User: The target is holo-[acyl-carrier-protein] synthase: MGVSGIGLEVIDVAAFLAQLDTDGSRFTMEAFTVAEREHAGESDPTRAQRLAARLAAKLAFLQAVSKSCMLDSSALDSADLSEVEVVNDTYGRPSLRVSGQLEVLVRARLGNDWVAHVSLTHDGPTAAAVVVLESP

The starting nanobody, numbered sequentially along its chain, is: QVQLQESGGGLVQPGGSLRLSCAASGFPVSNSRMSWVRQAPGEGREWVSSIKARSGTTYYADSVKGRFTIARDNVKNTLYLLMDSLKSDDTAVYYCARNRILRPFDYSWGQGTQVTVSS

Advisor: The structures and binding effects here are all computed predictions, and none is an experimental finding.

User: The first step changes the nanobody's CDR3. Should R98Y/R103G/F105M be considered a gain-of-binding variant?

Advisor: No, it is predicted to lose a great deal of binding, so the starting design stays. In that design, binder Phe105 lies against target Phe16, Gln19 and Leu55, while binder Arg98 only grazes target Asp77 and binder Arg103 has no steady partner. Losing the aromatic ring is a plausible cause, but the variant cannot be placed reliably and the three mutations are not separated.

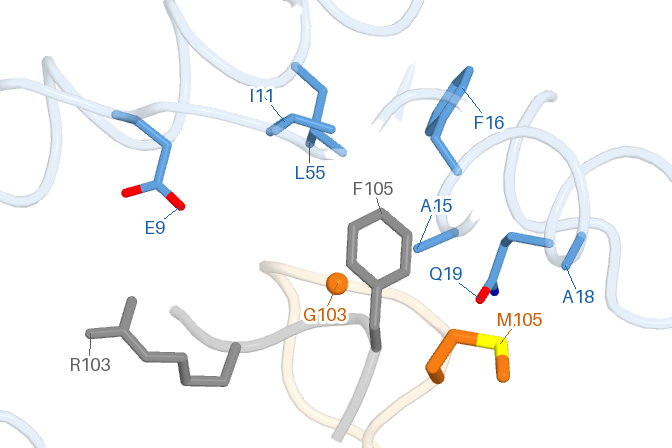
F105M and R103G are laid onto the earlier pose near target Phe16, Gln19 and Leu55, with old side chains gray, new ones orange and target residues blue. In every panel, a dashed line is a polar contact in that particular model; only those that persist from model to model count as bonds in the text.

User: Comment on whether F105W alone favours or disfavours binding to the target.

Advisor: It disfavours predicted binding and is dropped. Tryptophan keeps the aromatic character, yet no dependable binding geometry emerges. The helical patch formed by target Phe16, Gln19 and Leu55 may fit a phenyl ring more closely than the bulkier indole.

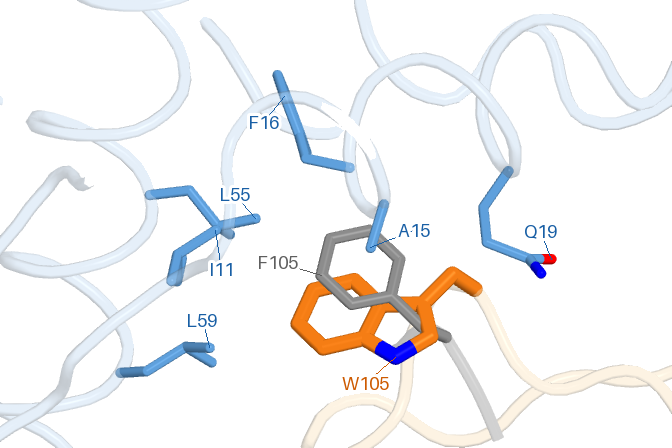
F105W is shown among target Phe16, Gln19, Leu55 and Leu59.

User: Does K52Y/L102S/Y107S strengthen or weaken the complex?

Advisor: It greatly weakens the modelled complex and is set aside. Beforehand, Lys52 in CDR2 forms a salt bridge with target Asp80. In CDR3, Leu102 meets target Leu62 and Ser73, and binder Tyr107 hydrogen-bonds to target Gln19. The mutations remove a positive charge and shrink two packing side chains. Any of these could matter, and the variant's own contacts are uncertain.

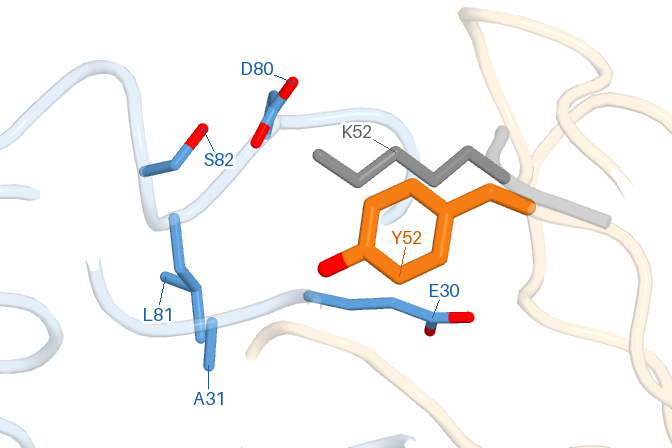
K52Y is shown near target Glu30 and Asp80.

User: Does N31S/R54H/N99P retain less affinity than the best design so far?

Advisor: Yes, it is expected to retain less, and it is not kept. Asn31 in CDR1 and Arg54 in CDR2 both rest on target Ser78, with the arginine also reaching target Gln101. Binder Asn99 has no steady contact, though proline there could restrict the CDR3 backbone. Without a trustworthy pose, the cause stays open.

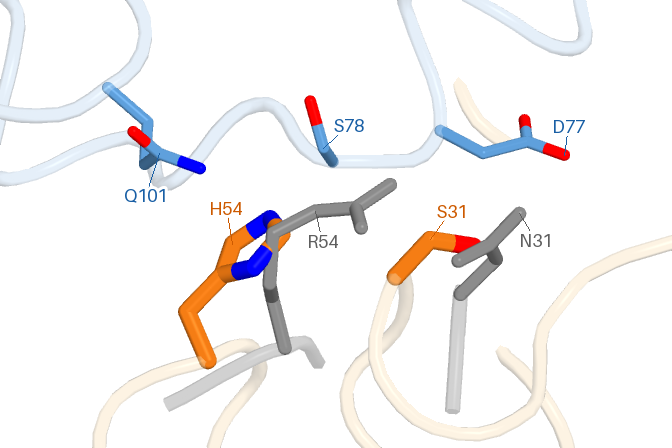
R54H and N31S are shown with target Asp77, Ser78 and Gln101.

User: Is N31S/R33I/P104L a gain-of-binding variant?

Advisor: No, predicted binding falls sharply, and the starting design still leads. Arg33 in CDR1 pairs with target Glu30 through a salt bridge that isoleucine cannot make. Pro104 in CDR3 sits against target Phe27 and Leu59, and leucine would keep the hydrophobic character but loosen the backbone. Both are reasonable suspects, although the variant has no settled placement to check them against.

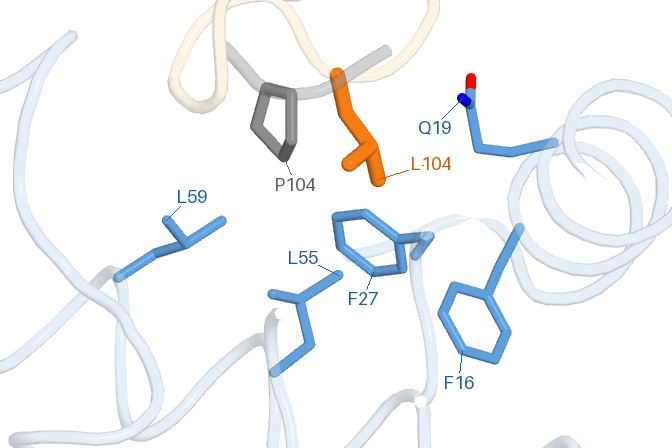
P104L is shown beside target Phe27, Leu55 and Leu59.

User: Does I101M, in CDR3, favour or disfavour binding?

Advisor: It favours binding in the prediction and becomes the best design so far. The isoleucine touches target Asp77, Ala79 and Leu81. Methionine gives up Ala79, reaches target Phe27 and gains a main-chain hydrogen bond to the Asp77 backbone. Elsewhere, binder Arg33 and Trp47 pick up target Asp23, and binder Leu102 meets target Leu76. A flexible, unbranched side chain may let this loop settle more closely.

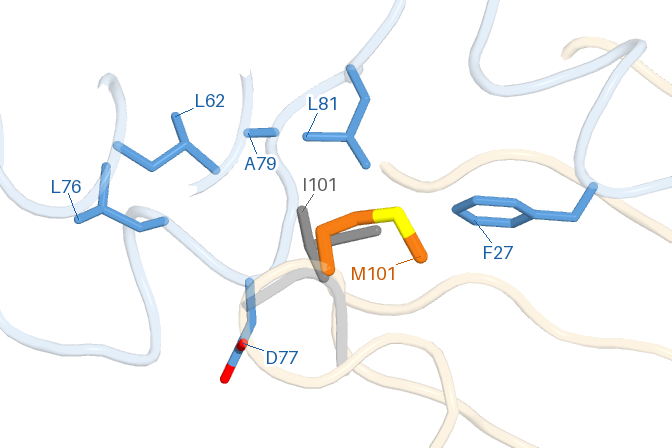
I101M is shown with target Phe27, Asp77, Ala79 and Leu81.

User: With Met101 carried forward, does R33G/R54Q/F105A strengthen or weaken the complex?

Advisor: It weakens the predicted complex severely and is discarded. Binder Arg33 has salt bridges to target Asp23 and Glu30, and binder Arg54 has one to target Glu83. Binder Phe105 fits against target Phe16, Gln19, Phe27 and Leu55. Stripping both charges and the ring probably removes too much support at once, and no convincing pose remains.

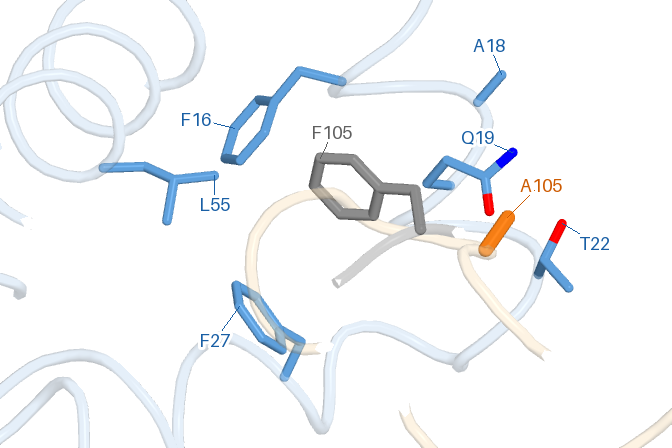
F105A is laid onto the earlier pose near target Phe16, Gln19, Phe27 and Leu55.

User: Does R54M/R100K/L102T retain less affinity than the best design so far?

Advisor: No, its computed affinity is about the same, so it is not adopted. Binder Met54 keeps target Ser78 but loses the salt bridge to Glu83. Lys100 in CDR3 still touches target Asp77, without the arginine's salt bridge. Of the leucine's partners, binder Thr102 keeps only target Leu76, and binder Met101 stops packing against Asp77. These thinner contacts do not explain the unchanged result.

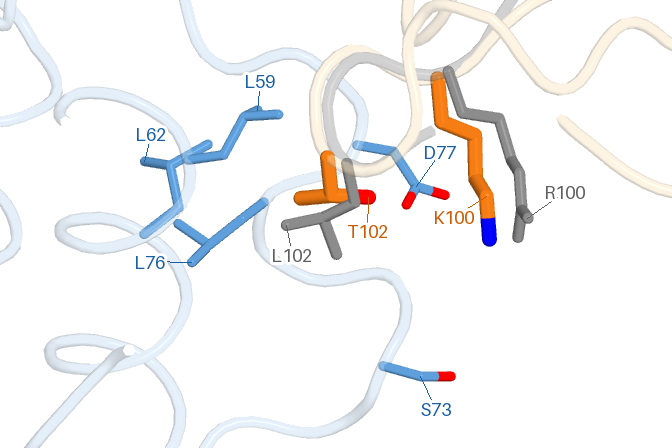
L102T and R100K are shown near target Leu62, Leu76 and Asp77.

User: Should A53P, in CDR2, count as a gain of binding?

Advisor: No, the predicted effect is about neutral, and alanine stays. Either residue leans on target Ser78, which binder Asn31 also touches in the variant. The loop seems to accommodate proline's rigid ring without profiting from it.

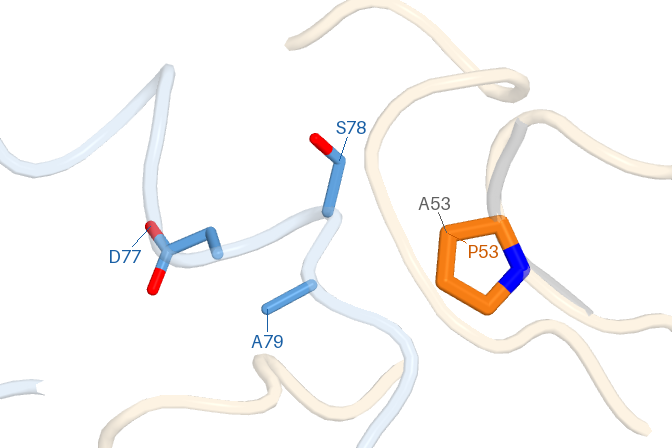
A53P is shown beside target Asp77, Ser78 and Ala79.

User: Comment on whether R54G/M101T/L102M favours or disfavours binding.

Advisor: It favours modelled binding, and all three mutations are carried forward. Binder Thr101 loses target Phe27 but hydrogen-bonds to the backbone of target Asp77 and Ala79 while still touching Leu81. Binder Met102 lies along target Leu62, Gln63 and Leu76 and keeps its backbone bond to Asp77. Binder Gly54 gives up the salt bridge to target Glu83, while binder Tyr59 gains target Arg26. A small hydroxyl group plausibly suits the exposed backbone, though no mutation can take sole credit.

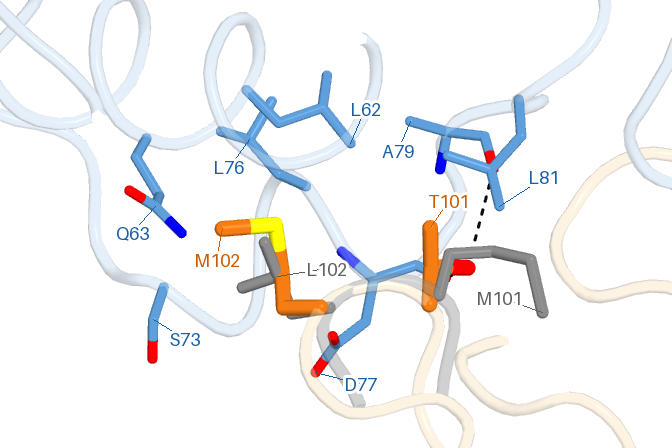
M101T and L102M are shown with target Leu62, Gln63, Leu76, Asp77 and Ala79.

User: Does A53N/T101K/M102Y strengthen or weaken the complex?

Advisor: It is predicted to weaken it greatly and is rejected. Binder Ala53 normally rests on target Ser78, with binder Thr101 bonded to the nearby target backbone and binder Met102 against target Leu62 and Leu76. All three replacements are larger, and lysine brings a charge toward a partly hydrophobic surface. Crowding is possible, but the new arrangement is unresolved.

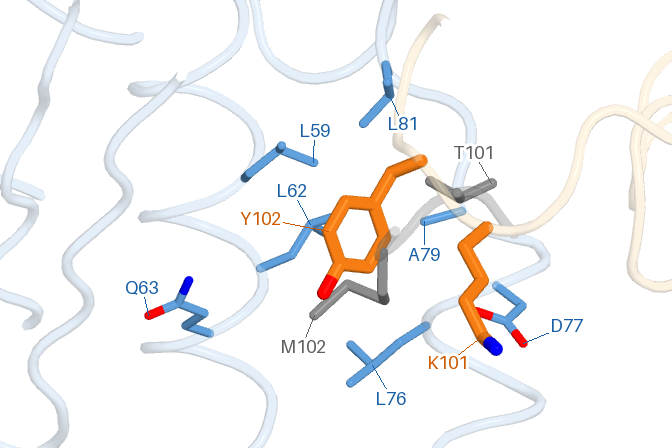
T101K and M102Y are shown near target Leu62, Leu76, Asp77 and Leu81.

User: Does S30D/R33N/T101D retain less affinity than the best design so far?

Advisor: Yes, far less by prediction, so nothing is kept. Ser30 in CDR1 only brushes target Ser78, but binder Arg33 pairs with target Asp23 and Glu30, and binder Thr101 sits beside target Asp77. Removing a positive charge and adding two negative ones probably suits this acidic surface poorly, though there is no reliable pose to show it.

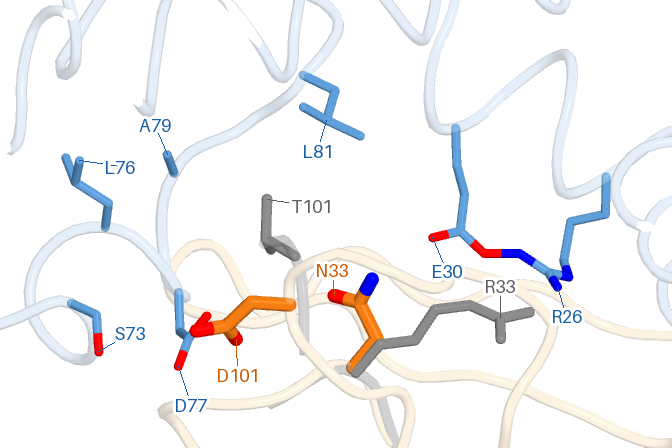
T101D and R33N are laid onto the earlier pose near target Glu30, Asp77 and Ala79.

User: Should N31H/A53T/Y107N be considered a gain-of-binding variant?

Advisor: No, it shows a large computed loss and is dropped. Binder His31 lacks the asparagine's hydrogen bond to the backbone of target Ser74, while binder Thr53 keeps target Ser78. Binder Tyr107 hydrogen-bonds to target Gln19 and Asp23, which the shorter asparagine hardly reaches. Binder Arg33 and Trp47 also lose Asp23, and binder Tyr59 loses target Arg26, so the damage may be spread across the interface.

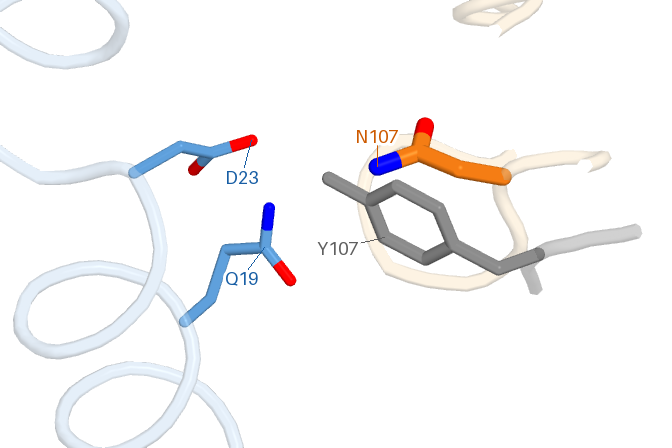
Y107N is shown with target Gln19 and Asp23.

User: Does R33K/T101L/F105S favour or disfavour binding?

Advisor: It strongly disfavours predicted binding and is left behind. Lysine keeps the charge facing target Asp23 and Glu30 but has less reach than arginine. Leucine lacks threonine's hydroxyl near the target backbone, and serine cannot cover target Phe16 and Leu55 as phenylalanine does. The variant has no credible placement, but the result fits the other losses seen when binder Phe105 is replaced.

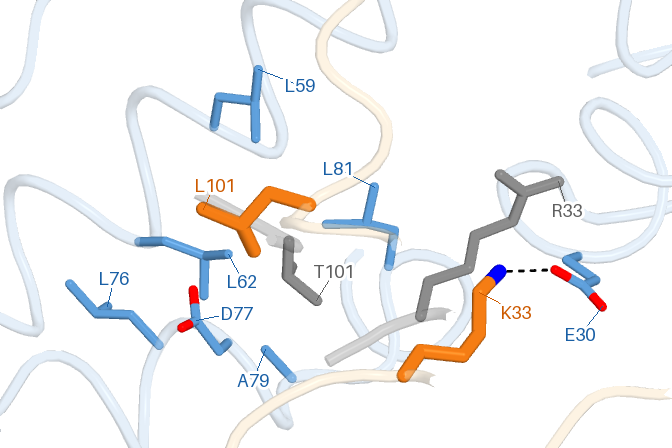
T101L and R33K are shown near target Glu30, Asp77, Ala79 and Leu81.

User: Does S30R/G54L/Y107I strengthen or weaken the complex?

Advisor: It strengthens the modelled complex and becomes the best design so far. Binder Leu54 rests on target Ser78, which glycine only skims, while binder Arg30 finds no steady partner. Binder Ile107 trades the tyrosine's hydrogen bonds for packing against target Asp23.

The nanobody also shifts. Its Arg33 gains target Phe27 and the backbone of Ser25, and its framework Val37 meets target Gly24. In exchange, binder Arg33 and Trp47 lose Asp23, and binder Ser50 loses its hydrogen bond to target Glu30. The benefit may come from this new seating, which cannot be assigned to one mutation.

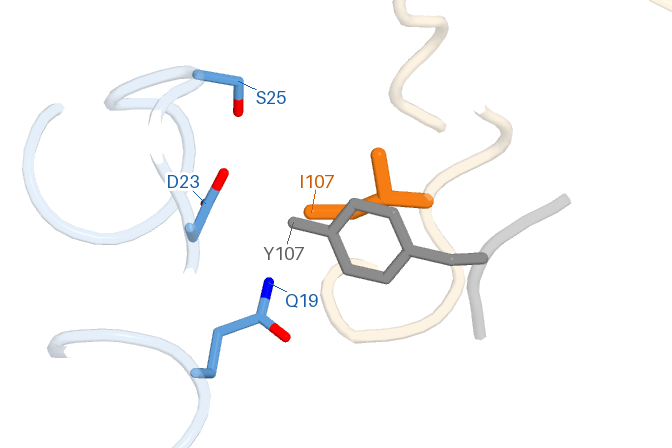
Y107I is shown with target Gln19, Asp23 and Ser25.

User: Does S50D, in CDR2, retain less affinity than the best design so far?

Advisor: Yes, it is expected to retain less, so serine stays. The serine makes only glancing contact with target Glu30. Aspartate gains a salt bridge to target Arg26 but puts its negative charge close to that glutamate. Binder Tyr59 gains Arg26, while binder Arg33 loses target Ser25 and Phe27, and binder Val37 loses target Gly24. Repulsion and the lost contacts seem to outweigh the new pairing.

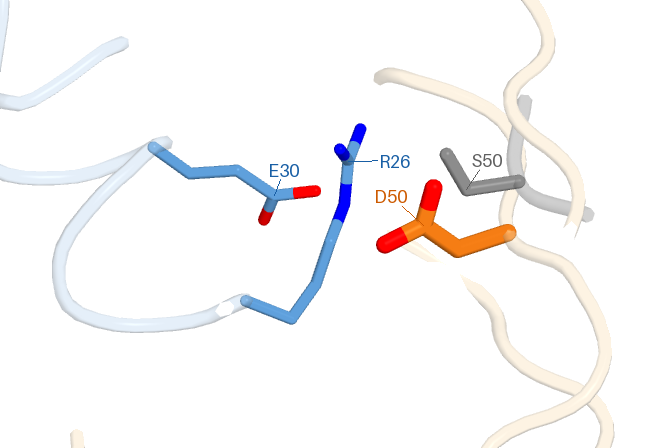
S50D is shown with target Arg26 and Glu30.

User: Which design ranks highest overall?

Advisor: The one carrying S30R/R54L/I101T/L102M/Y107I, which has a confidently modelled interface and is predicted to bind far better than the start: QVQLQESGGGLVQPGGSLRLSCAASGFPVRNSRMSWVRQAPGEGREWVSSIKALSGTTYYADSVKGRFTIARDNVKNTLYLLMDSLKSDDTAVYYCARNRTMRPFDISWGQGTQVTVSS

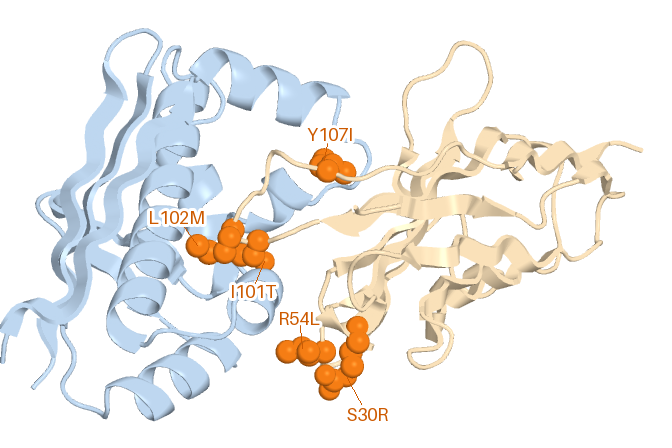
The whole final complex is shown with the target pale blue, the binder pale orange and side chains that differ from the start as orange spheres.

User: What does this target want from a binder?

Advisor: The predictions favour a CDR3 that lays hydrophobic side chains on the target's helices. Binder Phe105 covers target Phe16 and Leu55, binder Pro104 meets target Phe27 and Leu59, and binder Met102 meets target Leu62 and Leu76. At binder position 101, methionine improves on isoleucine, and the top design uses threonine to hydrogen-bond with the backbone of target Asp77 and Ala79.

Around this core they favour positive charges, with binder Arg33, Lys52 and Arg100 pairing with target Glu30, Asp80 and Asp77, respectively. Framework Val37 and Trp47 cover the target loop from Gly24 to Arg26. Binder position 54 accepts varied side chains, and position 107 can do without hydrogen bonds when it is isoleucine in the shifted pose.

The clearest things to avoid are tryptophan at binder position 105 and aspartate at 50. Shrinking Phe105, replacing Arg33, charging position 101 or making 107 small and polar also accompanies large predicted losses, though always alongside other mutations.